# Substitutions in a nanobody against putative angiotensin-converting enzyme 2

The target is a putative angiotensin-converting enzyme 2 from Pentapetalae.

Target sequence: MGEPSSSSSSSSASYIHMVQHLIEKCLIFHMTKEECMEALSKHANIKPVITSTVWKELEKENKEFFEAYAKSKSKDERMSEEETNQMLQKIISDSSKGSTND

Starting nanobody, numbered sequentially along the chain: QVQLQESGGGLVQAGGSLRLSCAASGSTSGILSMDWDRQAPGKQRELVATITFSGSTSYADSVKGRFTISRDNAKNTVYLQMNSLKPEDTAVYYCNAGIFSADTRLTRYWGQGTQVTVSS

Every structure and binding outcome here is a computed prediction, not a measurement.

## Across the binding loops

In the binder's CDR1, Ser29 grazes target Glu64, Phe65 and Ala68. How does Ser29Gly affect recognition of the target?

Prediction: Recognition suffers badly, and the starting design stays. No reliable bound arrangement emerges. Such faint contacts hardly explain the loss, though glycine may loosen the loop.

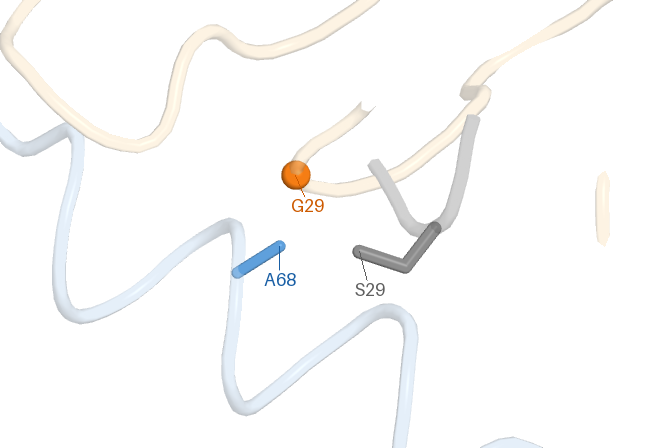
Ser29Gly overlaid on the earlier pose, with the old side chain gray, the new residue orange and target Ala68 blue. These views use one predicted model apiece and draw its polar contacts as dashes; the text counts only contacts that most of the models share.

In CDR2, Thr52 rests against and hydrogen-bonds to target Glu24, while Ser54 bonds to target Gln20 and Glu24. CDR3's Ser101 brushes target Ser72. True or false: Thr52Gly/Ser54Gly/Ser101Met changes binding very little.

Prediction: False; binding deteriorates sharply. Removing two hydrogen-bonding hydroxyls is a plausible cause, but the substitutions cannot be judged separately.

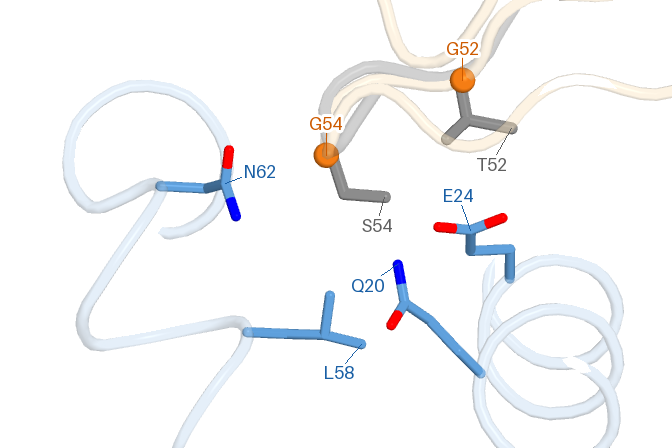
Thr52Gly/Ser54Gly overlaid on the earlier pose, near target Gln20, Glu24, Leu58 and Asn62.

CDR2's Phe53 nestles among target Glu24, Leu27, Asn62, Phe65 and Phe66. Binder Thr57 makes no lasting contact, and binder Ala102 skims target Lys71 and Ser72. Is Phe53Met/Thr57Leu/Ala102Asp positive, negative or null for affinity?

Prediction: Strongly negative, most likely. Flexible methionine may fill this partly aromatic pocket less well than a flat ring, although the other substitutions could contribute.

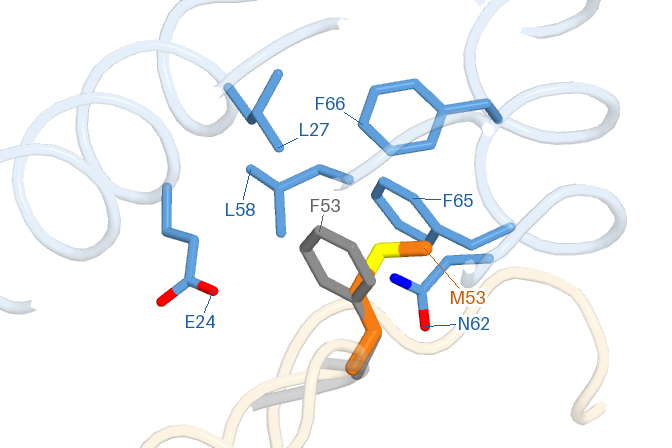
Phe53Met overlaid on the earlier pose, among target Glu24, Leu27, Asn62, Phe65 and Phe66.

## Along CDR3

Binder Ser101 makes only glancing contact with target Ser72. Does Ser101Pro strengthen the binder's hold?

Prediction: No, binding gets much weaker. Proline restricts the backbone and removes its amide hydrogen, which might displace neighbouring Phe100 from target His30, Phe65, Tyr69 and Ser72.

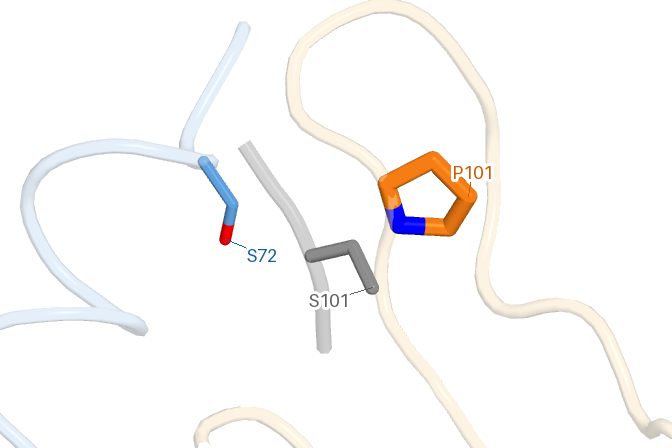
Ser101Pro beside target Ser72.

Binder Arg105 has no consistent partner on the target. Where does Arg105Ile belong: stronger binder, weaker binder or no change?

Prediction: A much weaker binder. The contacts do not explain this; a branched hydrophobic side chain may alter the loop's shape.

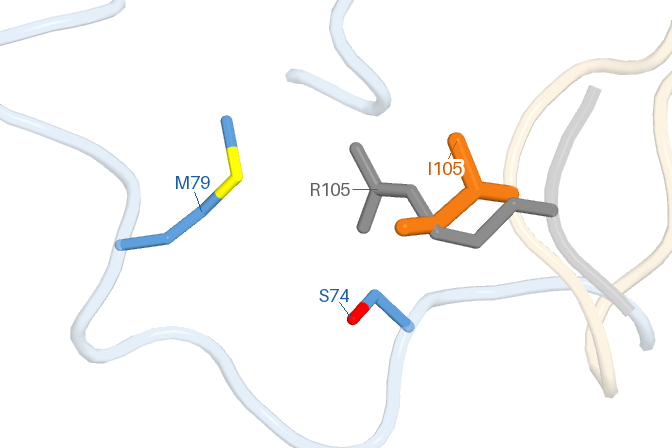
Arg105Ile overlaid on the earlier pose, near target Ser74 and Met79.

Binder Asp103 lightly touches target Lys71, Ser72 and Lys75. Is binding preserved, improved or reduced following Asp103Ser?

Prediction: Greatly reduced, with no dependable placement on the target. Serine may give up a weak attraction to the lysines without offering anything in return.

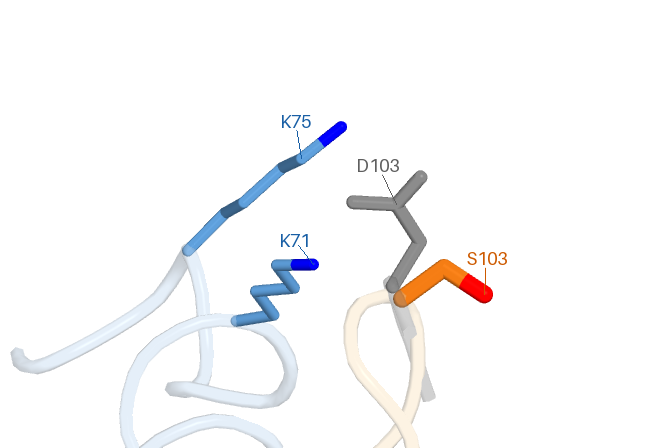
Asp103Ser overlaid on the earlier pose, near target Lys71 and Lys75.

## The polar patches around target Glu24 and Lys71

Binder Ser54 hydrogen-bonds to Gln20 and Glu24 on a target helix. What does Ser54Arg do to recognition?

Prediction: Recognition suffers severely. Arginine could in principle pair with nearby glutamates, but it is probably too bulky for this site.

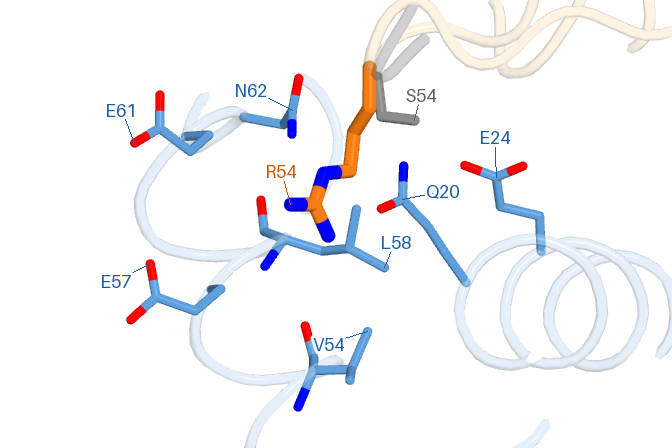
Ser54Arg overlaid on the earlier pose, near target Gln20, Glu24, Glu57, Leu58, Glu61 and Asn62.

Binder Asp103 still lies at the fringe of target Lys71, Ser72 and Lys75. True or false: Asp103Glu changes binding very little.

Prediction: False; binding deteriorates steeply. Glutamate keeps the negative charge and adds length, so geometry seems to matter here beyond any attraction to lysine.

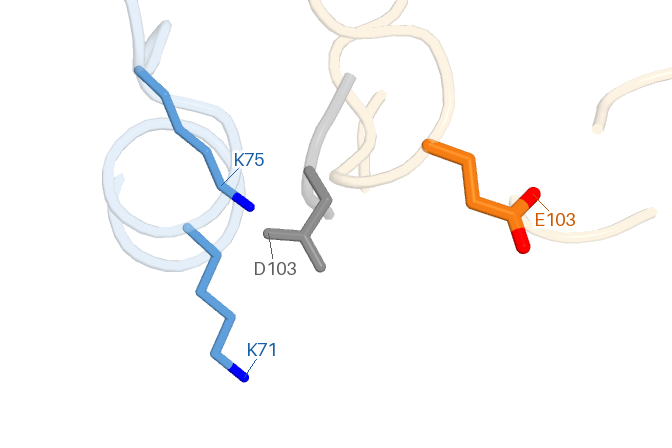
Asp103Glu overlaid on the earlier pose, near target Lys71 and Lys75.

CDR1's Gly30 skims target Phe65 and Ala68, binder Ser54 bonds to target Gln20 and Glu24, and binder Ala102 grazes target Lys71 and Ser72. Is Gly30Ile/Ser54Ala/Ala102Ile positive, negative or null for affinity?

Prediction: Very negative, most likely. The isoleucines may crowd positions that held tiny residues, and a hydroxyl is lost, but no single substitution can be blamed.

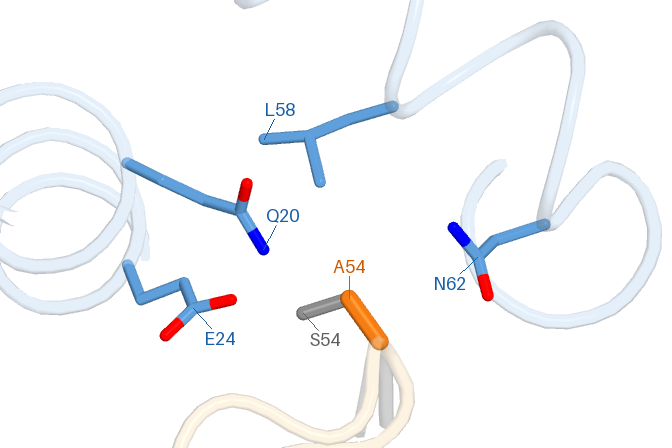
Ser54Ala overlaid on the earlier pose, near target Gln20, Glu24, Leu58 and Asn62.

The hydroxyl of binder Ser54 engages target Gln20 and Glu24. Does Ser54Val strengthen the hold on the target?

Prediction: No, binding gets far weaker, and the starting design is still the best so far. Valine's side chain cannot hydrogen-bond, and its branching probably crowds the site.

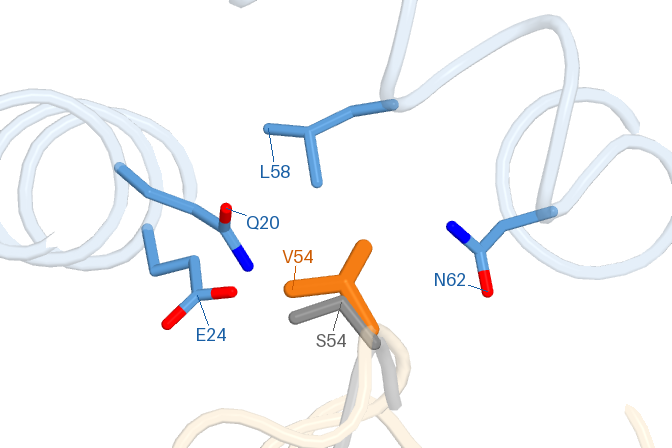
Ser54Val overlaid on the earlier pose, facing target Gln20, Glu24, Leu58 and Asn62.

Binder Asp103 sits just within reach of target Lys71, Ser72 and Lys75. Does Asp103Gly give a stronger binder, a weaker binder or no change?

Prediction: A stronger binder, which becomes the best design so far. Gly103 forms a backbone-to-backbone hydrogen bond with target Lys71. Glycine allows backbone angles that are difficult for aspartate, serine and glutamate, which may let the main chains meet.

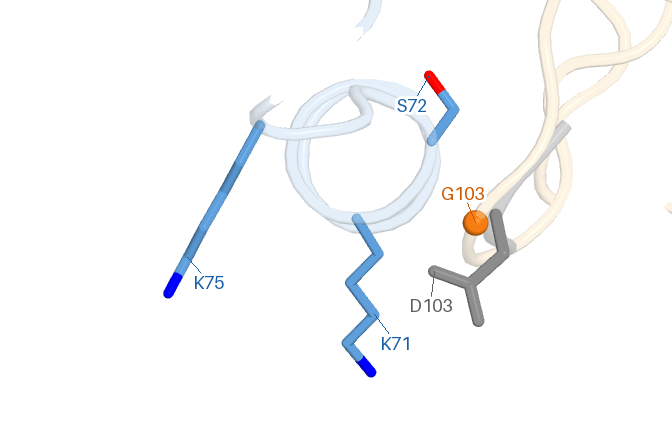
Asp103Gly beside target Lys71, Ser72 and Lys75.

## The flanks of CDR2 and CDR3

With Gly103 in place, binder Ser56 hydrogen-bonds to target Gln20, and binder Arg105 brushes target His30, Glu77 and Met79. Binder Leu106 leans on target Ile28 and makes a backbone hydrogen bond to target His30. Is binding preserved, improved or reduced following Ser56Asp/Arg105Asn/Leu106Arg?

Prediction: Heavily reduced, so the variant is dropped. Aspartate may be repelled by target Glu24, and arginine may suit target Ile28 less well than leucine does. Losing Arg105 could also matter.

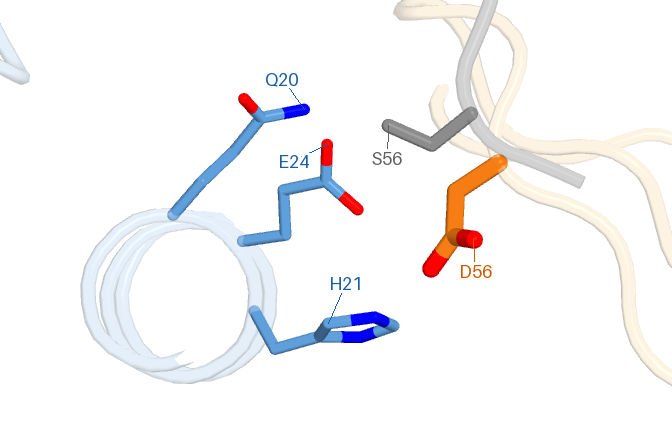
Ser56Asp beside target Gln20, His21 and Glu24.

Binder Thr52 and Ser54 both hydrogen-bond to target Glu24, the serine also to Gln20, while binder Arg105 grazes target His30, Glu77 and Met79. How does Thr52Ala/Ser54Glu/Arg105His affect recognition?

Prediction: Recognition suffers greatly, and this variant is also dropped. Target Glu24 would lose hydroxyl partners and gain a like-charged neighbour, a plausible cause that cannot be separated from the effect of Arg105His.

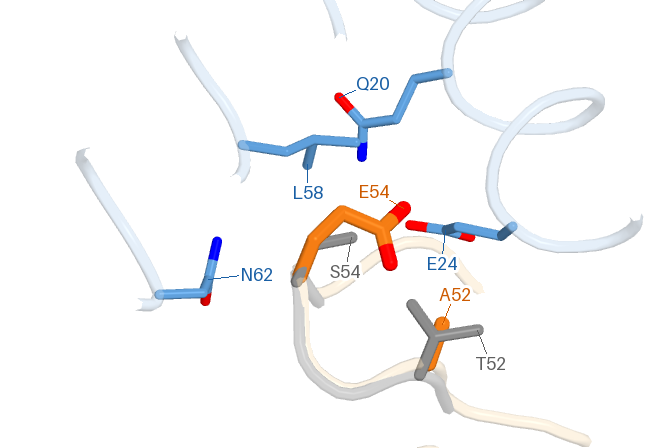
Thr52Ala/Ser54Glu overlaid on the earlier pose, near target Gln20, Glu24, Leu58 and Asn62.

Binder Ser54 bonds to target Gln20 and Glu24, binder Ser56 bonds to Gln20, and CDR3's Gly98 has no persistent contact. True or false: compared with the best design so far, Ser54Ala/Ser56Thr/Gly98Ala changes binding very little.

Prediction: False; binding improves, and all three substitutions join Gly103. Ala54 only brushes target Gln20, Glu24, Leu58 and Asn62, and Ala98 finds no regular partner. Thr56 hydrogen-bonds to both Gln20 and Glu24 and rests against target His21. Threonine may take over the polar role of Ser54 while adding packing, though no variant isolates its effect.

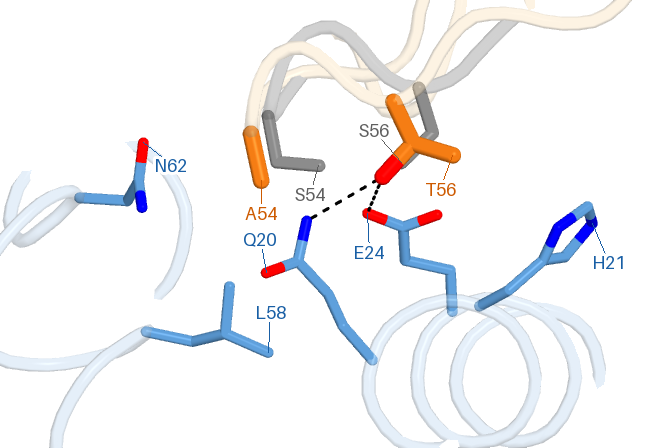
Ser54Ala/Ser56Thr with target Gln20, His21, Glu24, Leu58 and Asn62.

CDR3's Thr104 lightly touches target Ser72. Is Thr104Glu positive, negative or null for affinity?

Prediction: Positive, most likely, and the substitution is kept. Glu104 forms a main-chain hydrogen bond with the backbone of target Lys73, and binder Arg105 now lies against that lysine. Glutamate may favor a loop shape that follows this lysine-rich stretch, although it shows no salt bridge of its own.

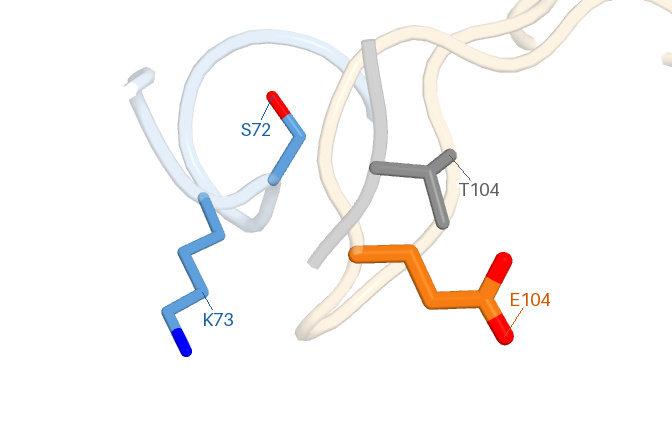
Thr104Glu beside target Ser72 and Lys73.

## Binder Tyr59 and the patch around target Ile28

Tyr59, at the end of CDR2, makes no sustained contact with the target. Does Tyr59Phe strengthen the binder's hold?

Prediction: No, binding stays roughly where it was, and tyrosine is retained. Phenylalanine likewise lacks a regular partner, so the hydroxyl seems to matter little to the interface.

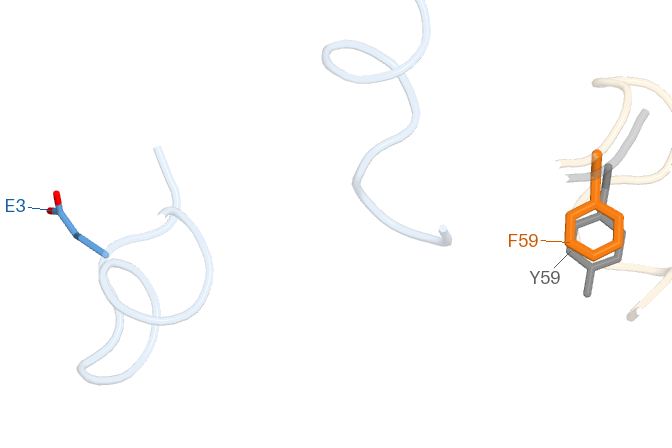
Tyr59Phe with target Glu3.

CDR1's Leu32 sits against target Leu27, Ile28 and Phe65, binder Leu106 also meets Ile28, and binder Tyr59 remains unengaged. Does Leu32Pro/Tyr59Asn/Leu106Ala give a stronger binder, a weaker binder or no change?

Prediction: A far weaker binder, with no trustworthy bound structure. Replacing both leucines probably uncovers the hydrophobic patch, and proline may distort CDR1, but each substitution's share is unknown.

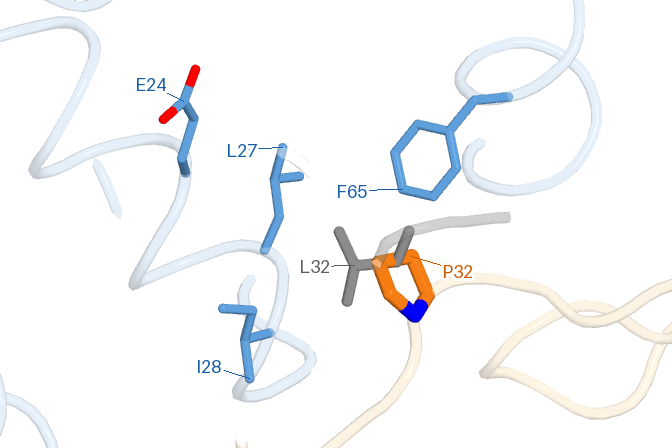
Leu32Pro with target Glu24, Leu27, Ile28 and Phe65.

## The whole interface

The best design overall carries Ser54Ala/Ser56Thr/Gly98Ala/Asp103Gly/Thr104Glu. Its interface is modelled with confidence, and it is predicted to bind far better than the start.

Final sequence: QVQLQESGGGLVQAGGSLRLSCAASGSTSGILSMDWDRQAPGKQRELVATITFAGTTSYADSVKGRFTISRDNAKNTVYLQMNSLKPEDTAVYYCNAAIFSAGERLTRYWGQGTQVTVSS

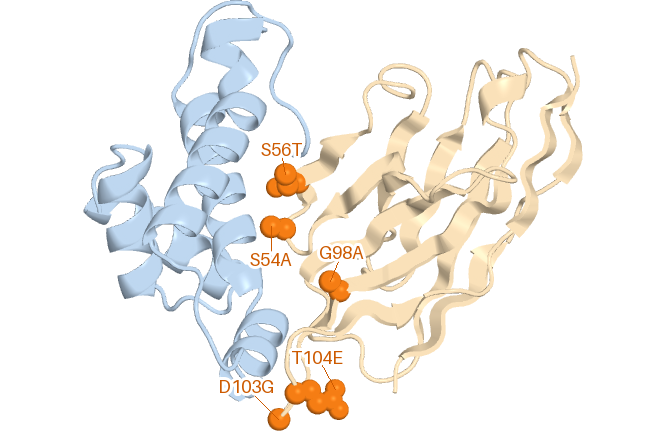
The final complex, with the target pale blue, the binder pale orange and side chains that differ from the start as orange spheres.

The predictions favor a hydrophobic centre. Binder Leu32 and Leu106 cover target Ile28, Phe53 fits among target Leu27, Phe65 and Phe66, and Phe100 lies against target Phe65 and Tyr69. Support for keeping them comes mainly from modelled contacts, since none is substituted alone.

At target Gln20 and Glu24, the predictions favor compact hydroxyl side chains, supplied by binder Thr52 and Thr56. Binder position 54 does best when small: serine, or alanine alongside Thr56 and Ala98. The binder's framework Lys75 adds a hydrogen bond to target Asn62.

In CDR3, they favor Gly103 and Glu104, whose backbones pair with those of target Lys71 and Lys73. Binder Arg105 is worth keeping, as it ends up lying along target Lys73 to Lys75 and forming a salt bridge with target Asp76.

On the binder, the predictions argue against bulky or branched residues at 54, glycine at 29, proline at 101, serine or glutamate at 103, and isoleucine at 105. Less directly, they also discourage stripping away the central hydrophobic side chains or placing acids beside target Glu24.